User: How does this nanobody sit on its target, an ABC transporter ATPase from Cytophagales?

Target: MHVSFDQLPDTARLWVYQANRAFSPAEQQTLTVMLTQFCEQWAAHSQPLQASFRLVHDQFIVLAVDERYHAASGCSIDASVQVIRQLEQQLGISLLDRSQVAYLTDEGVQLVSLANAKALVTDGVIQPETPVFNNAVASLGDWRTSWEIPASQSWMKRFFASRSVV

Starting design: EVQVVESGGGLVQPGGSLRLSCAASGFDFSDLLSAMGWYRQAPGNQHERVAIIKPFGFTSYPDSVKGRFTISRDNAKNTGYLQMNSLKSEDTAVYYCATLKYITPDEVTGYWGQGTQVTVSS

This is the structural model for those sequences.
């Protein structure tokens, strides 16, 4: 059952899928149709799940379920992963690759490997106030507070703590 | 161009079964935005949707046929089906296949066939 994303509780279970490139406007329309149809029909043990989604920065899919009435099952979660795989195939994109770190610039979301992220901090490309994304958040409450945060307040904070030598 | 051709209609006794087929050309059932529906019209009545198969394979039926009718499709053959069991005289109608493509979550465009007659009488 597709519900309003803004009406979901902070306890809602959530998954973030990061694309390897930005969605075009046409791709955003396709994603909206597909994810709406899925959320309308998504069920566990023949019980409708209260679910929603959001497209963020033209590059992230956020899928969320209110588990207060009926919890997602392993089969229902597998169904959602299969939908993500079908979207990958339809759009010719990756949504399940977790090897890239995202940061936000005036030109949109940029991706860098974890191995190269420190170099971007050293070179001034990623600054303390630059938004970065923790795609491992698992609840909507954590997503609302801790998903998109300044790099200096993230797992990257250690890269900004350079010691001044007197 | 899209072409839709229904087949499998006929005369059947109450309680019998029929399987309708919907052959489509110029339309791609493997498109994730695609859907396929079966509609019927009896004389003096408006069109009634009796089955739809939506993206990701979800199906929906009105209460009048739920449990008796089953929609399916074979994307490799670009062909849809309606299995009709436990047929009743009130199922007598012309049955139409529609190939549908979603434009928005609530809007579809579609192409219809010419229909196939199903008659249920003793």
């Amino acid at each position: 059952m597709h519900v309003s994303f803004d009406q979901l509780p902070d306890t809602a279970r959530l998954w973030v899928y990061q694309a390897n490139r930005a969605f075009s406007p046409a791709e955003q329309q396709t994603l909206t149709v597909m994810l709406t149809q899925f959320c309308e029909q998504w069920a566990a043990h023949s019980q409708p799940l209260q679910a929603s989604f959001r497209l963020v920065h033209d590059q992230f899919i956020v899928l969320a379920v209110d588990e207060r009435y009926h919890a997602a099952s392993g089969c229902s979660i597998d169904a959602s992963v299969q939908v993500i795989r079908q979207l990958e195939q339809q759009l010719g994109i990756s949504l399940l690759d977790r090897s890239q770190v995202a940061y936000l610039t005036d030109e949109g979301v940029q991706l860098v490997s974890l191995a190269n992220a420190k170099a971007l901090v050293t070179d001034g490309v990623i600054q303390p106030e630059t938004p970065v994304f923790n795609n491992a958040v698992a609840s909507l409450g954590d997503w609302r507070t801790s998903w998109e945060i300044p790099a200096s307040q993230s797992w990257m904070k250690r890269f900004f703590a350079s010691r001044s030598v007197v | 161009e899209v072409q839709v051709v229904e087949s499998g209609g006929g005369l059947v006794q109450p309680g019998g079964s029929l399987r309708l087929s919907c052959a489509a050309s110029g339309f791609d059932f493997s498109d994730l935005l695609s859907a396929m529906g079966w509609y019927r019209q009896a004389p003096g009545n408006q069109h009634e949707r009796v089955a739809i198969i939506k993206p990701f394979g979800f199906t929906s039926y009105p209460d009048s046929v739920k449990g008796r009718f089953t929609i399916s499709r074979d994307n490799a053959k670009n062909t849809g089906y309606l299995q009709m069991n436990s047929l009743k005289s009130e199922d007598t109608a012309v049955y139409y296949c529609a190939t549908l493509k979603y434009i928005t979550p609530d809007e579809v465009t579609g192409y219809w066939g010419q229909g196939t007659q199903v008659t249920v009488s003793s």

Reply: It rests against a helical surface. With each chain numbered sequentially, binder Leu32 and Leu33 in CDR1 and Pro55 in CDR2 gather around target Met34. Binder Phe56 meets target Met34, Phe38, Val83 and Gln86, while binder Phe58 lies against target Phe38 and Gln41. In CDR3, Tyr102 and Pro105 cover target Val33. All structures and effects here are computed predictions, so real binding may differ.

User: Which better describes the F58L candidate: a stronger binder than the start, or a weaker one?

Reply: A weaker one, by prediction. The binder's Phe58 ring rests on target Phe38 and Gln41, and the smaller leucine may cover them less well in this setting. The candidate has no reliable pose to check that against.

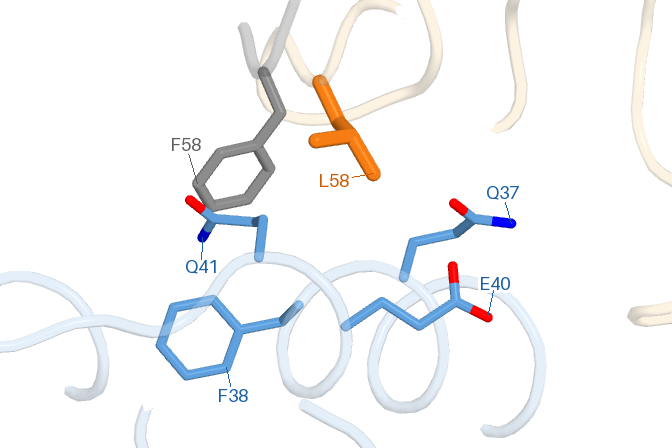
F58L beside target Gln37, Phe38 and Gln41, with the old side chain gray, the new one orange and target residues blue. In every panel, a dashed line is a polar contact in that particular model; the text counts only contacts that most of the models share.

User: What does T104N do to the strength of the complex?

Reply: It is predicted to weaken it. Binder Thr104 in CDR3 only grazes target Gln29 and Val33, and with asparagine the placement becomes uncertain. Such light contact does not explain the loss.

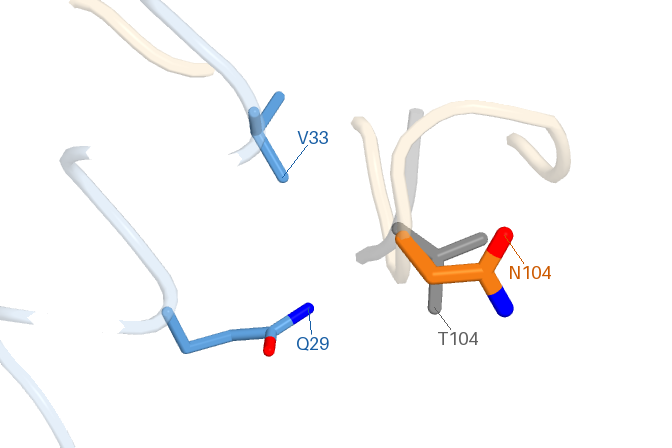
T104N near target Gln29 and Val33.

User: Does L32Y+P55V+F58L make the association less stable?

Reply: Yes, predicted stability falls. Binder Leu32 and Pro55 originally touch target Met34, and binder Phe58 touches target Phe38. The swaps add bulk at 32, free the backbone at 55 and remove a ring at 58. No dependable pose results, and their effects cannot be separated.

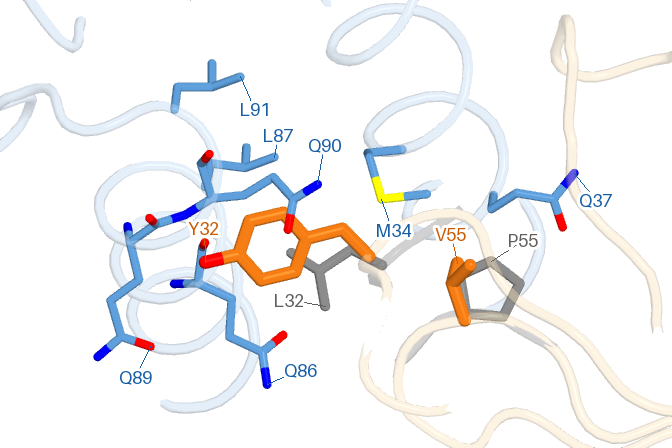
L32Y and P55V laid onto the earlier pose, near target Met34, Gln86 and Gln90.

User: Is L33P+F58L+Y102K a stronger binder than the running best, or a weaker one?

Reply: A weaker one in the model, with no clear placement. Binder Leu33 covers target Thr30, Val33 and Met34, and binder Tyr102 covers target Val33 and Gln37. Proline may distort CDR1, and lysine puts a charge where a ring sat, though F58L alone is already unfavorable here.

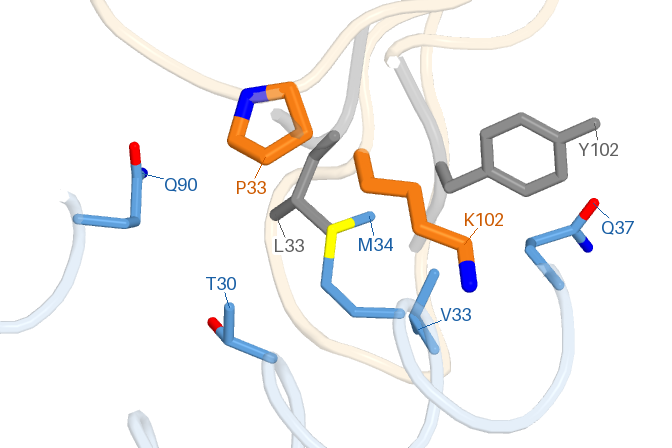
L33P and Y102K laid onto the earlier pose, near target Thr30, Val33, Met34 and Gln37.

User: How does L33R affect the strength of the complex?

Reply: Nothing notable is predicted. Binder Arg33 touches target Thr30, Val33 and Met34 as leucine does, probably using the hydrocarbon part of its side chain. Binder Pro55 shifts its contact from target Met34 to Gln37. The start remains the running best.

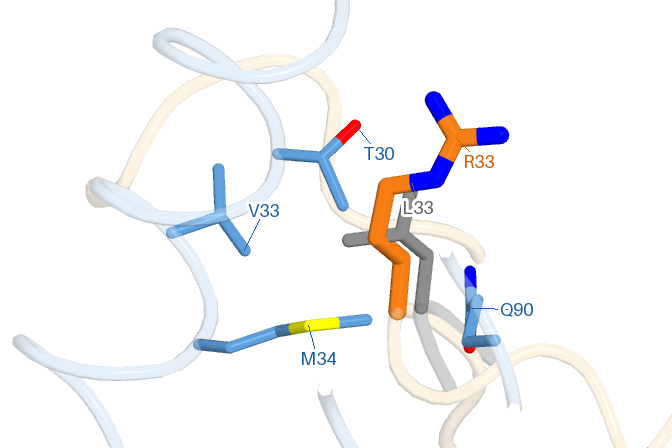
L33R beside target Thr30, Val33 and Met34.

User: Does G110A make the association less stable?

Reply: No, it is predicted to become more stable, and the swap joins the running best. Neither glycine nor alanine at this CDR3 position steadily touches the target, so contacts give no explanation. Alanine restricts the backbone more and might steady the loop.

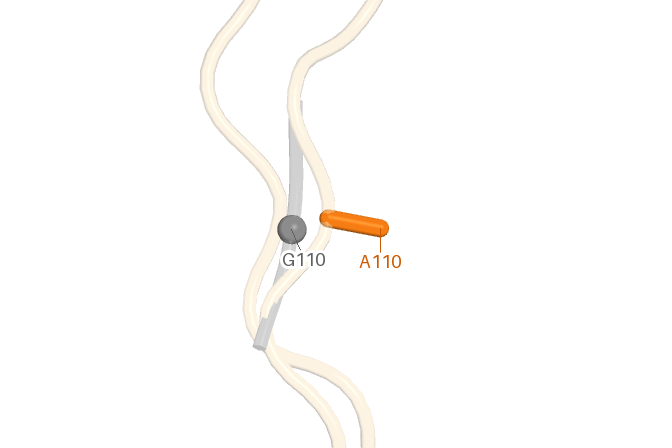
G110A, with no target residue close enough to draw.

User: Is P55S+Y102N+P105I stronger or weaker than the running best?

Reply: Far weaker, by prediction, and its pose is unresolved. Binder Pro55 sits on target Met34, binder Tyr102 on target Val33 and Gln37, and binder Pro105 on target Val33 and Thr36. Small polar replacements may cover the methionine and valine poorly, and losing both prolines could loosen the loops.

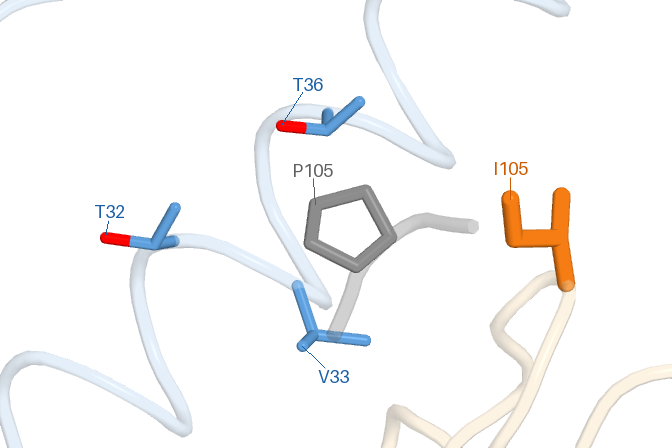
P105I laid onto the earlier pose, near target Thr32, Val33 and Thr36.

User: What does K54N+F56R+P105S do to the complex?

Reply: It greatly weakens the modelled complex, leaving no trustworthy pose. Binder Lys54 only brushes target Gln37 and Gln41, but binder Phe56 occupies the greasy patch of target Met34, Phe38 and Val83, where arginine's charge is probably costly. Serine may also give up proline's packing on target Val33 and Thr36.

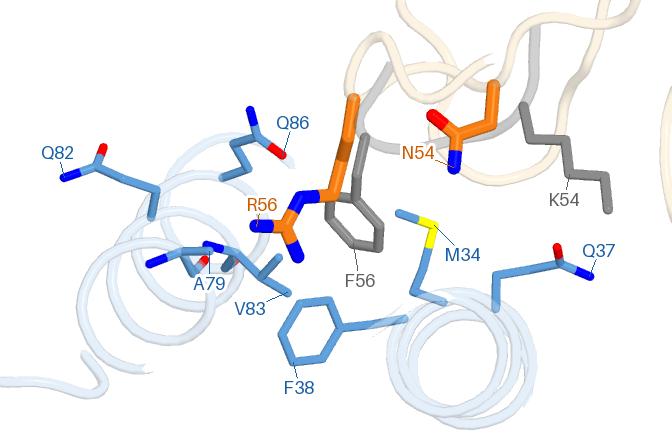
F56R and K54N laid onto the earlier pose, near target Met34, Gln37, Phe38 and Val83.

User: Does F56T alone destabilize the association?

Reply: Yes, predicted stability drops sharply, and the binder cannot be placed with confidence. Threonine is probably too short and polar to span target Met34, Phe38, Val83 and Gln86 as binder Phe56 does. This single swap suggests the patch favors a large nonpolar side chain.

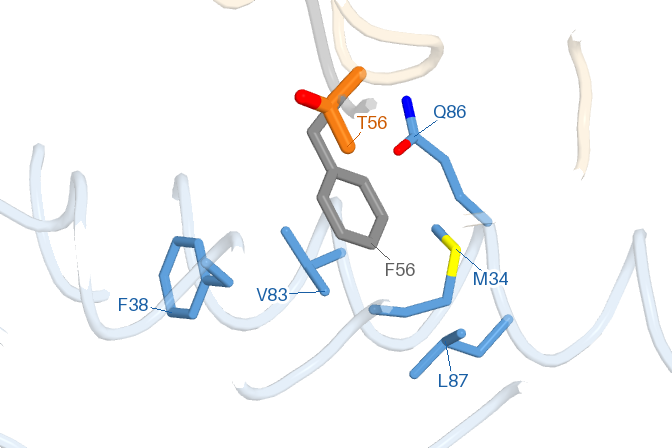
F56T laid onto the earlier pose, near target Met34, Phe38, Val83 and Gln86.

User: With G110A in place, is the F58L candidate stronger or weaker than the running best?

Reply: Weaker, the model again predicts. Binder Phe58 still leans on target Phe38 and Gln41, while the leucine version finds no settled pose. The alanine in CDR3 apparently does not compensate.

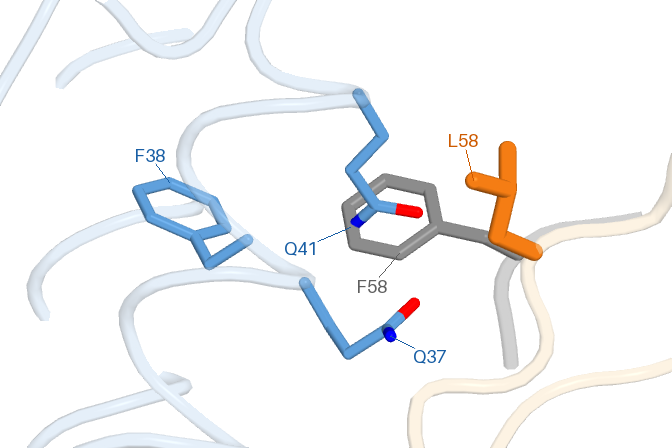
F58L beside target Gln37, Phe38 and Gln41.

User: What does P55F do to the strength of the complex?

Reply: It is predicted to strengthen it, and is carried forward with G110A. Binder Phe55 keeps proline's contact with target Met34, and an aromatic face suits methionine. Binder Lys54 now packs against target Gln37 and forms a salt bridge with target Glu40. Binder Leu32 trades target Gln86 for Thr30, while binder Leu33 and Phe56 lose target Met34 and Phe38 respectively. The gain may come from the ring, this resettling, or both.

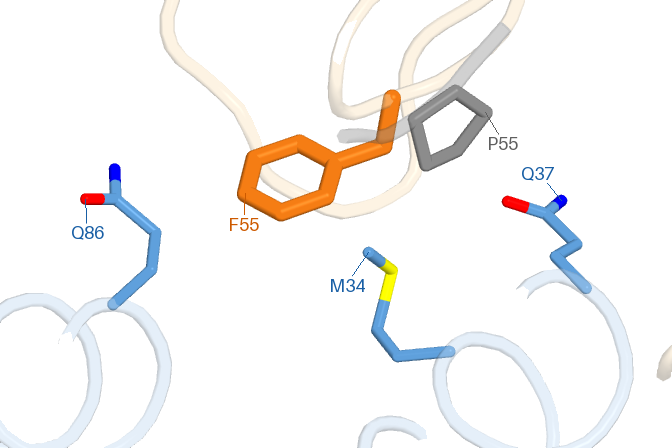
P55F beside target Met34, Gln37 and Gln86.

User: Does L32A+L33Y+I103L make the association less stable?

Reply: Yes, much less stable in the prediction, with no convincing pose. Alanine probably cannot match binder Leu32's reach across target Thr30, Met34, Gln90 and Leu91. Tyrosine may crowd target Thr30 and Val33, where binder Leu33 sits. Binder Ile103 makes a backbone hydrogen bond to target Gln29, which leucine could in principle keep.

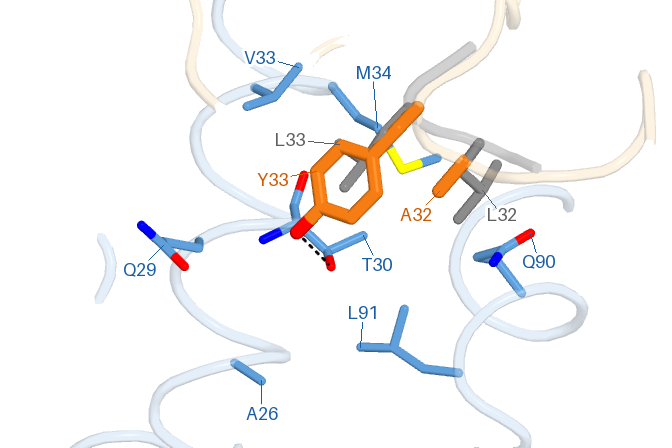
L32A and L33Y near target Thr30, Val33, Met34 and Leu91.

User: Which describes S30Y+L33F+F58I: stronger than the running best, or weaker?

Reply: Far weaker as modelled, and it docks differently. Binder Ser30 skims target Gln90, whereas the tyrosine meets target Gly74 and Ile77 and makes a backbone hydrogen bond to target Trp15. Binder residue 33 leaves target Thr30 and Val33 for Arg98, Asn135 and Ala136. Binder residue 58 loses target Gln37, Phe38 and Gln41 without finding a steady partner. The new contacts apparently do not replace the old site.

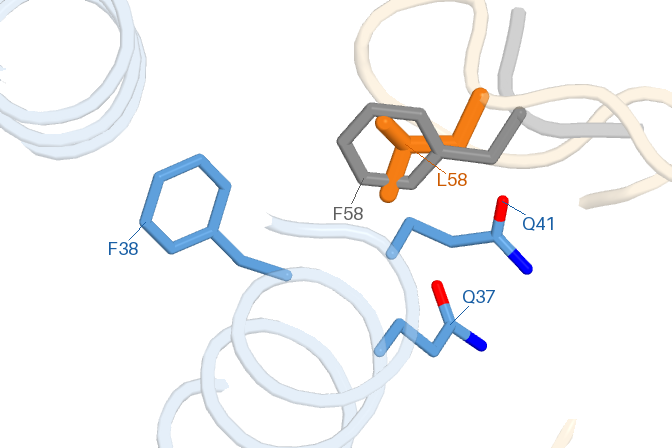
F58L beside target Gln37, Phe38 and Gln41.

User: And F58L alone, the candidate that comes just before that triple swap: what does it do to the complex carrying P55F and G110A?

Reply: It greatly weakens it, by prediction. Binder Phe58 spans target Gln37, Phe38 and Gln41, but leucine keeps only Gln41. The salt bridge from binder Lys54 to target Glu40 also disappears, and these losses plausibly explain the drop.

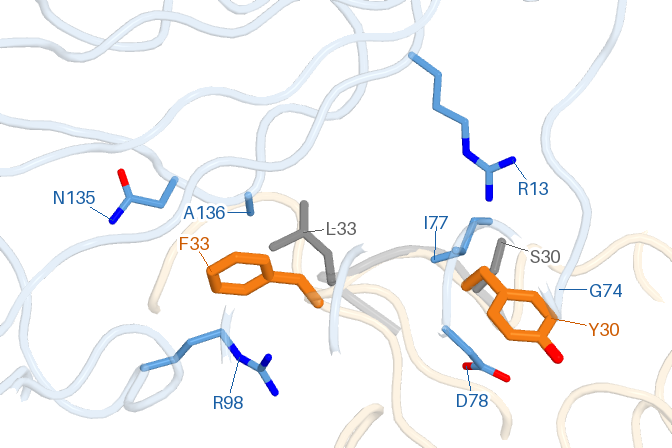
L33F and S30Y, with the old binder laid onto the new pose, near target Gly74, Ile77, Arg98 and Asn135.

User: Does F58L+T59L+Y102F make the association less stable?

Reply: No, it is predicted to become far more stable, making this the running best. Here binder Leu58 keeps target Gln37, Phe38 and Gln41. Binder Leu59 makes a backbone hydrogen bond to target Gln41, which threonine only grazes, and binder Phe102 adds target Gln37 to tyrosine's contact with target Val33. Binder Leu33 regains target Met34, and binder Lys54 exchanges its packing and salt bridge for hydrogen bonds to target Gln37 and Gln41. Since F58L alone fares badly, one or both companion swaps probably reseat the loops.

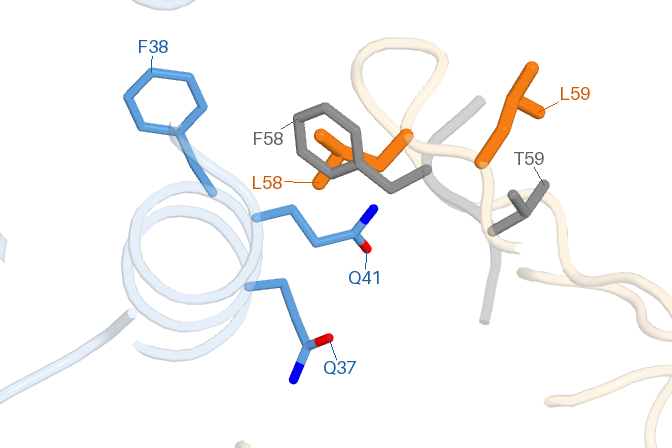
F58L and T59L beside target Gln37, Phe38 and Gln41.

User: Which design is best overall?

Reply: The one carrying P55F+F58L+T59L+Y102F+G110A. It is predicted to bind far better than the start, with a confidently modelled interface.

Final design: EVQVVESGGGLVQPGGSLRLSCAASGFDFSDLLSAMGWYRQAPGNQHERVAIIKFFGLLSYPDSVKGRFTISRDNAKNTGYLQMNSLKSEDTAVYYCATLKFITPDEVTAYWGQGTQVTVSS

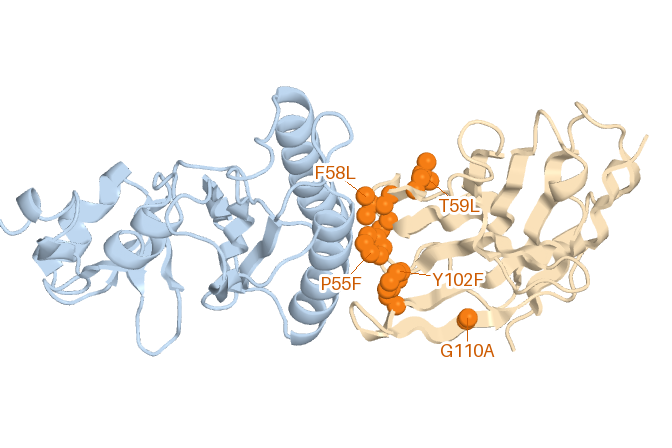
The final complex, with the target pale blue, the binder pale orange and side chains that differ from the start as orange spheres.

User: What does this target want from a binder?

Reply: The predictions favor nonpolar cover over target Val33, Met34, Phe38 and Val83, bordered by hydrogen bonds to target Gln37 and Gln41. In the binder, that means aromatic rings at 55 and 56 and a hydrogen bond donor such as Lys54. Binder Leu32, Phe102 and Pro105 extend the packing, though none is tested alone. Binder position 33 accepts leucine or arginine, and alanine is favored over glycine at 110, away from the interface.

They disfavor a small polar residue at binder position 56, asparagine at 104, and the combinations that put polar or charged groups in place of the binder's packing rings. Position 58 depends on its company: phenylalanine is favored over a lone leucine swap, while leucine is favored together with binder Leu59 and Phe102.